# Designing a minibinder for a Tudor domain-containing protein

A lone tryptophan stands out among the acidic side chains at this site on a Tudor domain-containing protein. Our binder is a helical miniprotein of 86 residues. All structures here are computed, and each change in binding is a model's judgment of the predicted interface, not a measurement.

Target: MQAMIPLNELKPGDWVMAKYEEETKQGSIVQVDHEAKQACVAFEENDTEYWYEPQDLSPIPLDEAQLLKLQFTLQNGNTPNGKLYVKGPFSIIWYAPGHHPQLILHYRDESRQLGEAIMVHQLQNHYHGMTNYSLA

Starting binder: DDDEIIRRFDRRFARRGGKISVSKIRRQVKNYRFNKEKHRDNPRYRELFRRRKSRILLQIRYYKKHASDEDKEEIADIIDEFESED

This is the structural model for those sequences.
């Protein structure tokens, strides 16, 4: 599988998959080096940092399990044709595959409609842009 | 900023219960060497890798300060070898 993450989409705190000790594991971006075209990843809270090229990083597809790991709470029955996940004042309406939009993100007076499936790091970036806080 | 870096190390160290993995330190140095060698012919990256090395040394010295007496000796050897490299 080819690396799918543009380097300019990665920010500190973003979750990615990368090869570590012969297996692919989830890690977190520590920093990005645009001159070297590399990103630094830590795999465990107490681990050291490792540098990767973008082709060696893979995105994590967003699904309901990932929303729960990010501490969203499901609130069923509140939204026709979609599932409502909330974390404080931030909410996500998750629609069935093929629906347009696929996601609606909401925070106070701001909404973003997303017409395609997104990755966990993209949600983290939207959350930060909308709330000024880190999701993870 | 060294002060912000040290604060991050303090938080990480506290979450680990004060435990250090020497083998993870060795892997971090190995990863640095691999990336530096990959770019050895591009002078644009010379200063970049110098800055990366300084950050890694700061982190390893922090870990040495808080390591067991047994691990301190091994970490000191790692620092001496790593610091002497170009």
């Amino acid at each position: 599988m080819q690396a799918m993450i543009p380097l300019n989409e990665l920010k500190p705190g973003d979750w990615v998959m990368a090869k570590y000790e012969e297996e692919t594991k989830q890690g977190s971006i520590v920093q990005v080096d645009h001159e070297a075209k590399q990103a630094c990843v830590a795999f465990e809270e107490n681990d050291t940092e490792y540098w990767y090229e973008p082709q060696d990083l893979s995105p994590i597809p967003l699904d309901e399990a990932q929303l729960l790991k990010l501490q969203f709470t499901l609130q069923n029955g509140n939204t026709p044709n979609g599932k409502l996940y909330v974390k404080g004042p931030f909410s996500i309406i998750w629609y069935a595959p093929g629906h347009h939009p696929q996601l609606i993100l909401h925070y106070r007076d701001e909404s973003r409609q997303l017409g395609e499936a997104i990755m966990v790091h993209q949600l983290q970036n939207h959350y930060h842009g909308m709330t000024n806080y880190s999701l993870a | 900023d060294d002060d912000e870096i040290i604060r991050r190390f303090d938080r990480r160290f506290a979450r680990r219960g004060g435990k250090i993995s020497v083998s993870k330190i060795r892997r971090q140095v190995k990863n640095y060497r691999f990336n530096k060698e990959k770019h050895r012919d591009n002078p644009r990256y010379r200063e970049l890798f110098r800055r990366r090395k300084s950050r890694i040394l700061l982190q390893i010295r922090y870990y040495k300060k808080h390591a067991s007496d047994e691990d301190k000796e091994e970490i000191a050897d790692i620092i001496d070898e790593f610091e002497s490299e170009d």

Each step makes substitutions in the parent sequence, the best binder so far. The starting binder cannot be placed reliably on the target.

## Step 1

Problem: What does N31Q+L48I do in helices 2 and 3?

Solution: It is expected to enhance affinity and becomes the parent sequence. A defined pose appears: Gln31 lies against target Tyr50 and hydrogen-bonds to the Trp51 backbone, while Ile48 meets target Glu35 and Ala36. Either substitution could be responsible.

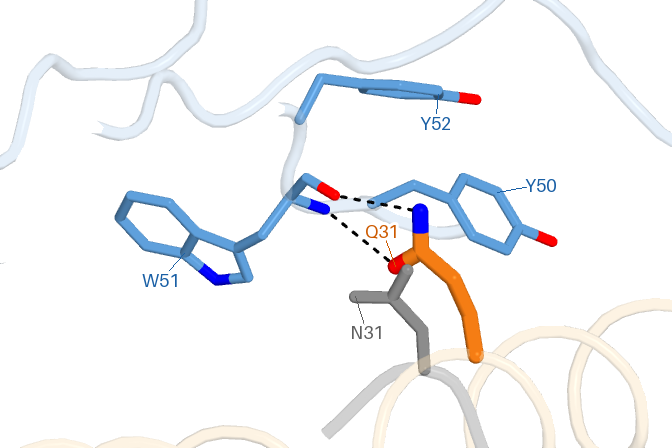
N31Q near target Tyr50, Trp51 and Tyr52, with the old side chain gray, the new orange and the target blue. Only one of the repeated predictions is pictured each time, with dashes for its possible hydrogen bonds; the discussion ignores those that don't recur across predictions.

## Step 2

Problem: How does K24G+D77A fare in helices 2 and 4?

Solution: Predicted affinity is essentially unchanged, so the parent sequence stays. Gly24 keeps a backbone hydrogen bond to target Tyr50 but loses the salt bridge to Asp47. Binder Arg12 picks up that acid, perhaps compensating. Position 77 makes no lasting contact.

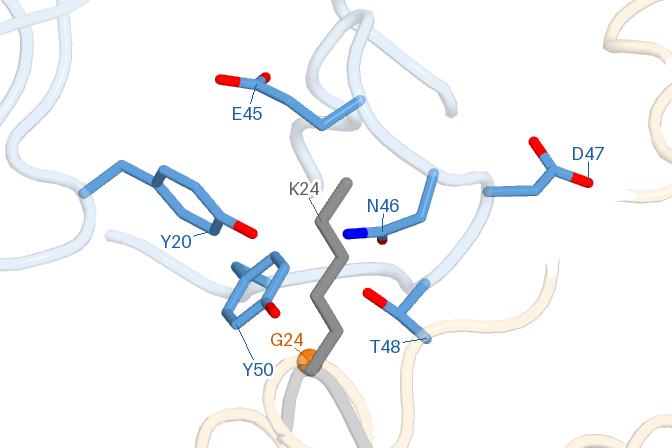
K24G near target Asp47 and Tyr50.

## Step 3

Problem: What follows from R16N+R27A+Y63K, spread over three helices?

Solution: This better predicted binder becomes the parent sequence. Tyr63 hydrogen-bonded to the backbone of target Asp47 and Thr48; Lys63 forms a salt bridge with Asp47 and a hydrogen bond with Thr48, plausibly suiting this acidic edge. Asn16 and Ala27 only graze surfaces the arginines lay against.

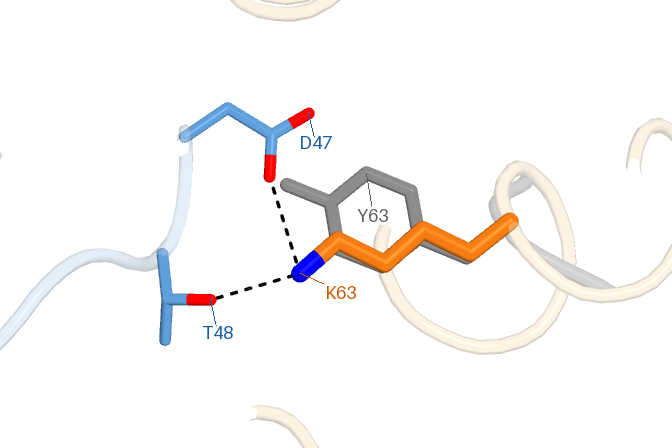
Y63K beside target Asp47 and Thr48.

## Step 4

Problem: What is the effect of N16D+N35W+I48E+Q59R?

Solution: It is predicted to destabilize the complex greatly, leaving no reliable pose, and is dropped. Binder Asn35 had hydrogen-bonded to the target's Trp51 backbone, and Gln59 to Glu49. Asp16 and Glu48 would sit near target Glu44 and Glu35 respectively, so repulsion may contribute.

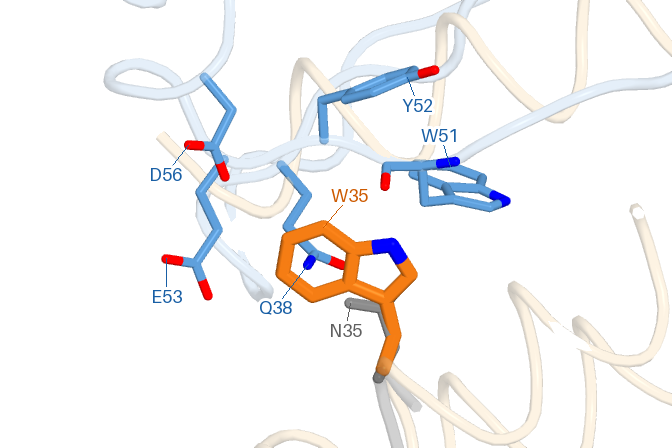
N35W overlaid on the earlier pose, near target Gln38, Trp51 and Glu53.

## Step 5

Problem: How does I6E+S21D+H39M+Y45A compare?

Solution: The set is predicted to stabilize the complex and is carried forward. Met39 trades a hydrogen bond to target Glu53 for packing against Ala36 and Gln38, while Ala45 gives up the tyrosine's contact with Ala36. The backbone of Asp21, in a loop, bonds to target Asn46. Glu6 makes no lasting contact, but nearby Arg8 now pairs with target Asp47. The credit cannot be divided.

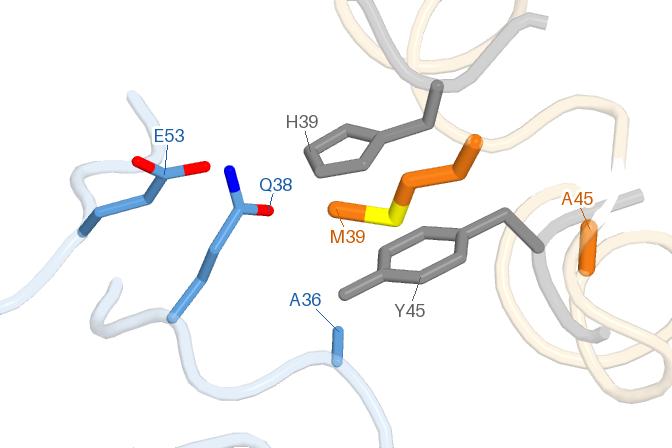
H39M+Y45A near target Ala36, Gln38 and Glu53.

## Step 6

Problem: What happens with R8M+A27V, in helices 1 and 2?

Solution: A much weaker binder is expected, and the parent sequence stays. Arg8 formed salt bridges with target Asp47 and Glu49; uncharged Met8 only brushes Glu49. Val27 sits more snugly against target Tyr50, but the lost charge may matter more.

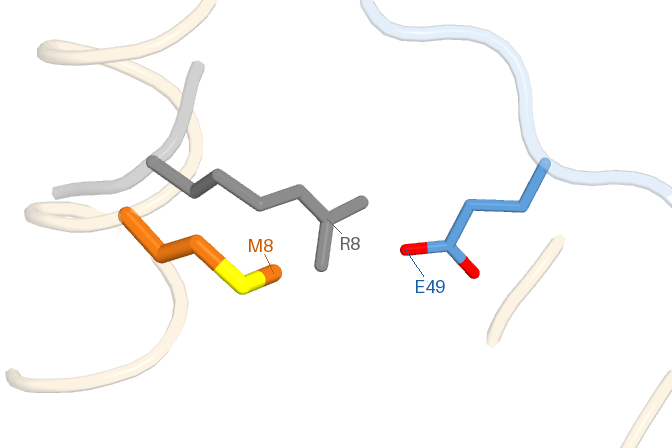
R8M near target Glu49, with the old binder overlaid on the new pose.

## Step 7

Problem: What does N35L+K63Y do in helices 2 and 3?

Solution: It is expected to reduce affinity sharply and is dropped. Leu35 swaps a hydrogen bond to target Gln38 for packing against Gln38, Trp51 and Glu53. Tyr63 rests on target Thr48, without the lysine's bonds to the Asn46 and Asp47 backbone. Packing seems a poor exchange for these polar links.

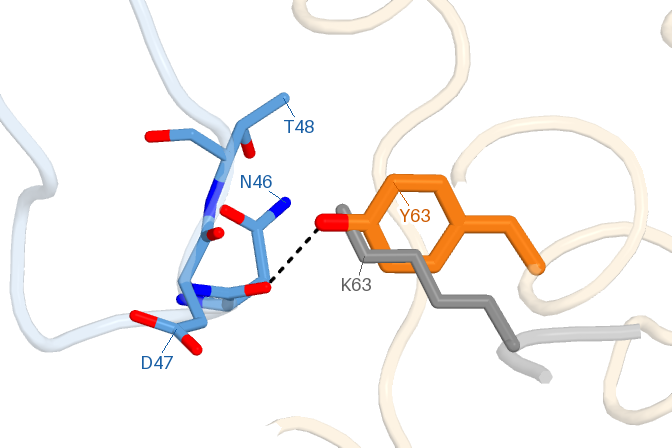
K63Y beside target Asn46, Asp47 and Thr48.

## Step 8

Problem: And Q31F+K63N, in the same helices?

Solution: This is a far poorer predicted binder, and is not kept. Phe31 touches target Tyr50 and Tyr52, but its ring cannot supply glutamine's hydrogen bond to the Trp51 backbone. Asn63 loses steady contact, probably because it is too short.

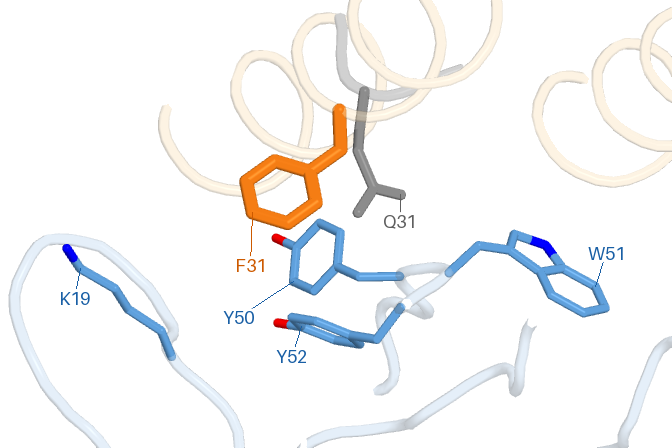
Q31F among target Tyr50, Trp51 and Tyr52.

## Step 9

Problem: What comes of N16S+I20A+K24R+R51N?

Solution: Predicted affinity falls steeply, no trustworthy pose remains, and the parent sequence stands. There, Asn16 bonds to the target's Glu44 backbone, and Lys24 pairs with Glu21 and Glu45. Binder Ile20 and Arg51 make only glancing contacts. Arg24 preserves the charge, and the cause is unresolved.

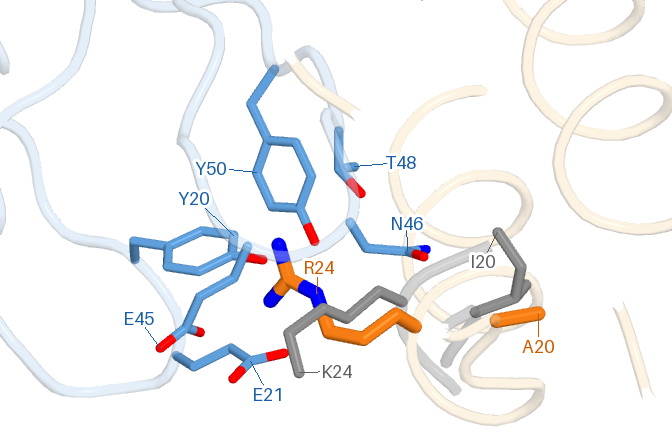
K24R+I20A overlaid on the earlier pose, near target Glu21, Glu45 and Asn46.

## Step 10

Problem: How does D21S+R52N fare, in a loop and helix 3?

Solution: It is predicted to destabilize the complex severely, with no dependable pose, and is discarded. Asp21 bonded to target Asn46 through its backbone. Arg52 paired with target Asp33, hydrogen-bonded to Gln38 and lay against Trp51, three jobs that a short, neutral asparagine is unlikely to cover.

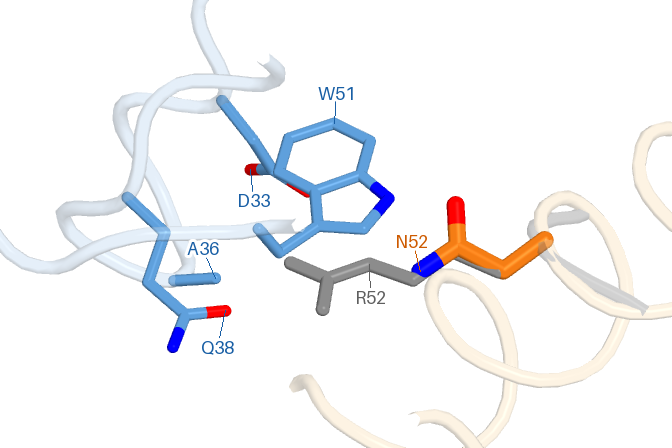
R52N overlaid on the earlier pose, near target Asp33, Gln38 and Trp51.

## Step 11

Problem: What does K24D+K38R+Q59W change in helices 2 and 3?

Solution: The variant is expected to be a weaker binder and is set aside. Asp24 hydrogen-bonds to target Tyr20 but forfeits the salt bridges to Glu21 and Glu45, a likely cost. Arg38 keeps target Glu53 and adds Asp56, while Trp59 trades a bond to target Glu49 for one to the Asp47 backbone.

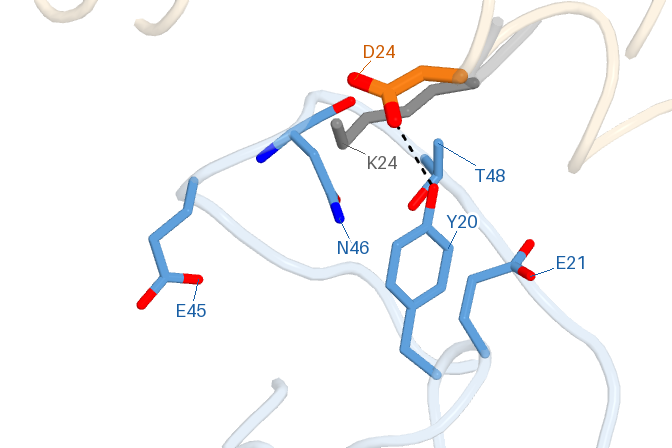
K24D near target Tyr20, Glu21 and Glu45.

## Step 12

Problem: What is the effect of R46K+R50A, both in helix 3?

Solution: The pair is expected to enhance affinity and joins the parent sequence. Neither position touches the target steadily, before or after. Binder Phe9 newly meets target Asp47, but the contacts do not really explain the gain.

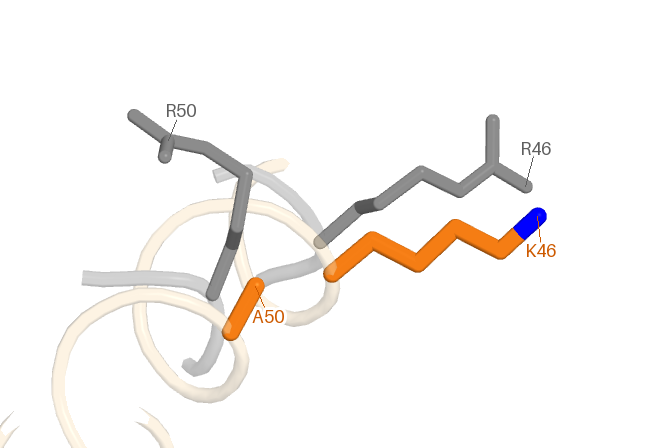
R46K+R50A, with no target residue near enough to draw.

## Step 13

Problem: How does R12K+Q59R compare, in helices 1 and 3?

Solution: A much poorer predicted binder results, and the parent sequence stays. Lys12 still touches target Glu44 and Asp47 but loses both salt bridges. Arg59 gains bridges to target Asp47 and Glu49, yet binder Asn16 and Asp21 lose their hydrogen bonds. Where a charge sits seems to matter as well as its sign.

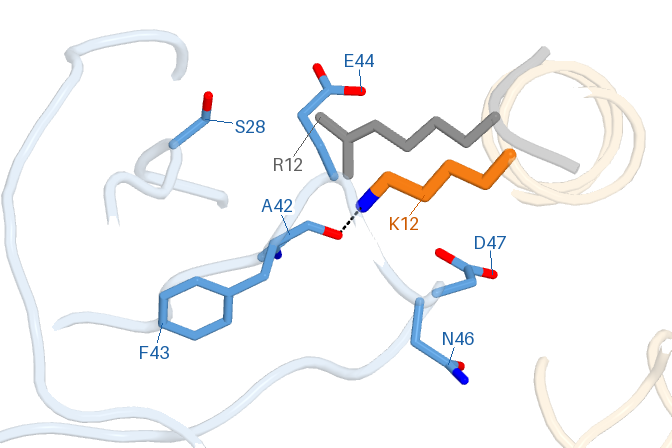
R12K near target Glu44 and Asp47.

## Step 14

Problem: What about R55M+K63E, along helix 3?

Solution: It is expected to reduce affinity drastically, leaves the pose uncertain, and is dropped. Met55 cannot replace arginine's salt bridge to target Glu49. Glu63 cannot donate lysine's hydrogen bonds and may be repelled by target Asp47.

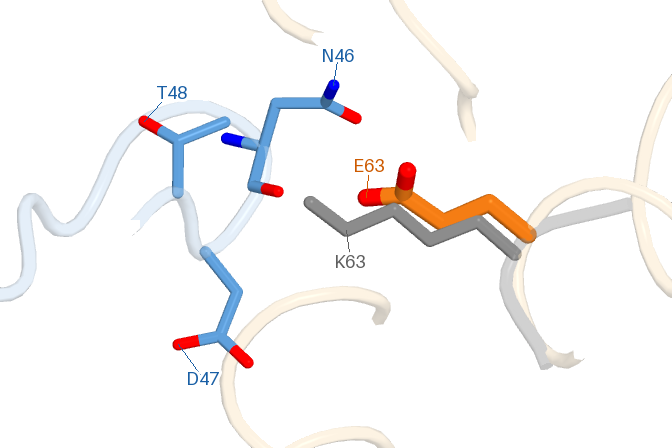
K63E overlaid on the earlier pose, beside target Asn46, Asp47 and Thr48.

## Step 15

Problem: What follows from R8Y+I20H, in helix 1 and the next loop?

Solution: The complex is predicted to be strongly destabilized, so neither is kept. Tyr8 loses the salt bridges to target Asp47 and Glu49, and His20 loses a faint touch on Asn46. Binder Arg12 switches from target Glu44 to Glu49, as in step 6, suggesting that Arg8 helps position the helix.

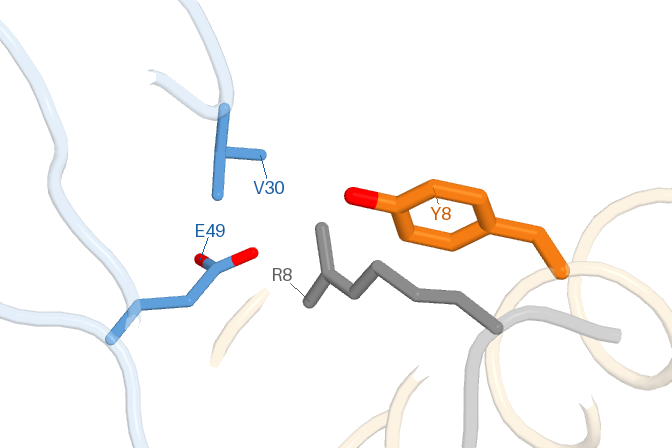
R8Y near target Val30 and Glu49, with the old binder overlaid on the new pose.

## Step 16

Problem: How does M39Q+R44L+R52I+K63S fare?

Solution: This variant is expected to be a far weaker binder and is discarded. The pose shifts. Gln39 leaves target Ala36 and Gln38 for Glu53, while Leu44 and Ser63 lose steady contact. Ile52 still touches target Trp51, but the salt bridges from binder positions 44 and 52 to target Glu35 and Asp33 vanish, probably loosening helix 3.

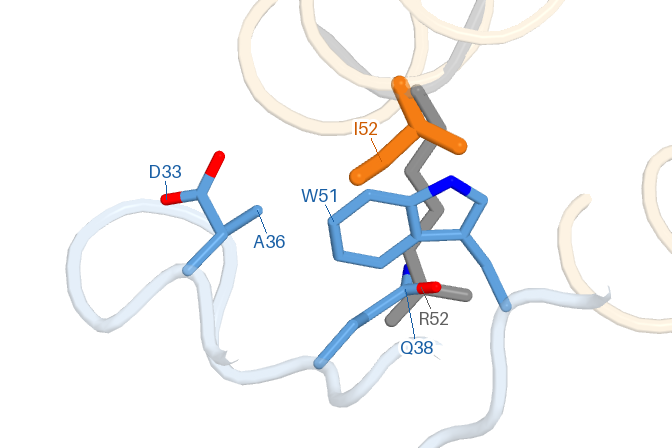
R52I near target Asp33, Gln38 and Trp51, with the old binder overlaid on the new pose.

## Step 17

Problem: What does R15K+K19E+N42H+R52I do?

Solution: Predicted affinity drops sharply, with no credible pose, and the parent sequence remains. Arg15 had paired with target Glu44, while loop residues Lys19 and Asn42 only skimmed the target. Losing Arg52 and its bridge to target Asp33 is again a suspect, though never tested alone.

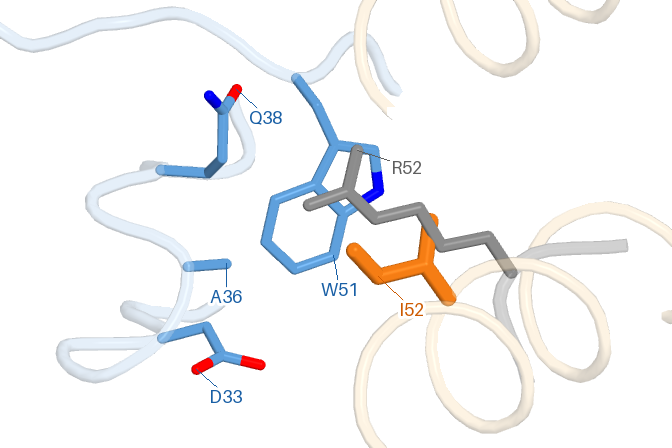
R52I near target Asp33, Gln38 and Trp51.

## Step 18

Problem: What happens with R8N+R12Y, a turn apart in helix 1?

Solution: It is a poorer predicted binder and is not kept. Asn8 loses steady contact, and Tyr12 lies against target Glu44 and Asp47 without salt bridges. The contacts do not explain why replacing both arginines costs less than steps 6, 13 and 15.

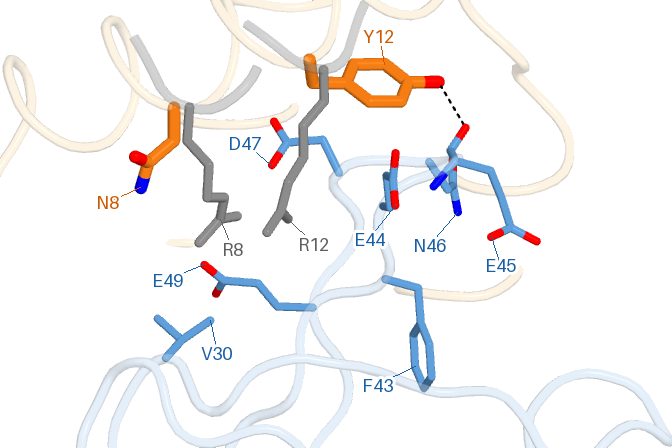
R8N+R12Y near target Glu44, Asp47 and Glu49.

## Step 19

Problem: How does R8S+F9L+A27M compare, in helices 1 and 2?

Solution: It is expected to reduce affinity greatly and is dropped. Ser8 and Leu9 both lose target Asp47, Ser8 also loses Glu49, and Met27 moves from target Tyr50 to Glu21. Once more, the missing charge at binder position 8 is a plausible cause.

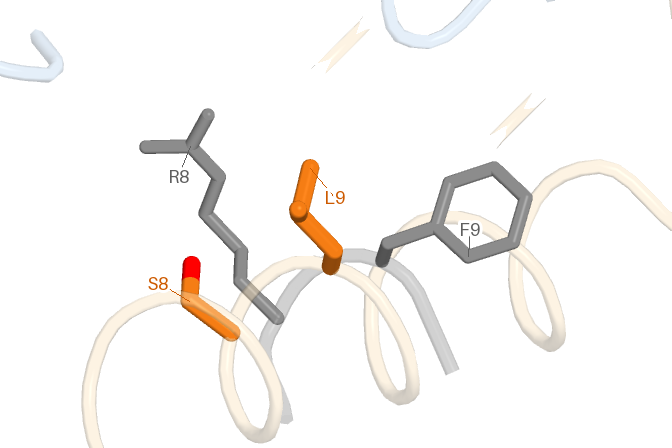
R8S+F9L, with the old binder overlaid on the new pose and no target residue near enough to draw.

## What this target wants

The best design comes from step 12 and carries the substitutions of steps 1, 3, 5 and 12. It is a far better predicted binder than the start, with a confidently modelled interface.

Final binder: DDDEIERRFDRRFARNGGKIDVSKIRAQVKQYRFNKEKMRDNPRAKEIFARRKSRILLQIRYKKKHASDEDKEEIADIIDEFESED

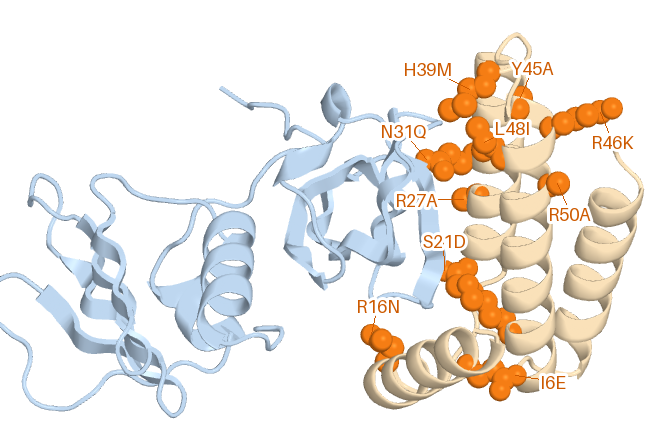
The final complex, with the target pale blue, the binder pale orange and substituted side chains as orange spheres.

The predictions favor long, positive side chains facing the target's acids. Binder Arg8, Arg12 and Arg15 cover target Glu44, Asp47 and Glu49. Binder Lys24 pairs with target Glu21 and Glu45, and Lys38 with Glu53. Along helix 3, Arg44, Arg51 and Arg52 engage target Asp33 and Glu35, and Arg55 meets Glu49.

They also favor hydrogen-bond donors that reach the target's backbone: binder Gln31 at Trp51, Asn16 at Glu44, and Lys63 at Asn46 and Asp47. Nonpolar contact is modest, with binder Ala27 against target Tyr50, and Met39 and Ile48 around target Ala36.

Since substitutions always came in groups, single positions remain inferences. Still, the predictions argue against removing Arg8, Arg52 or Lys63, putting acids at binder positions 24, 48 or 63, trading hydrogen bonds for greasy bulk, or assuming that lysine and arginine are interchangeable at the interface.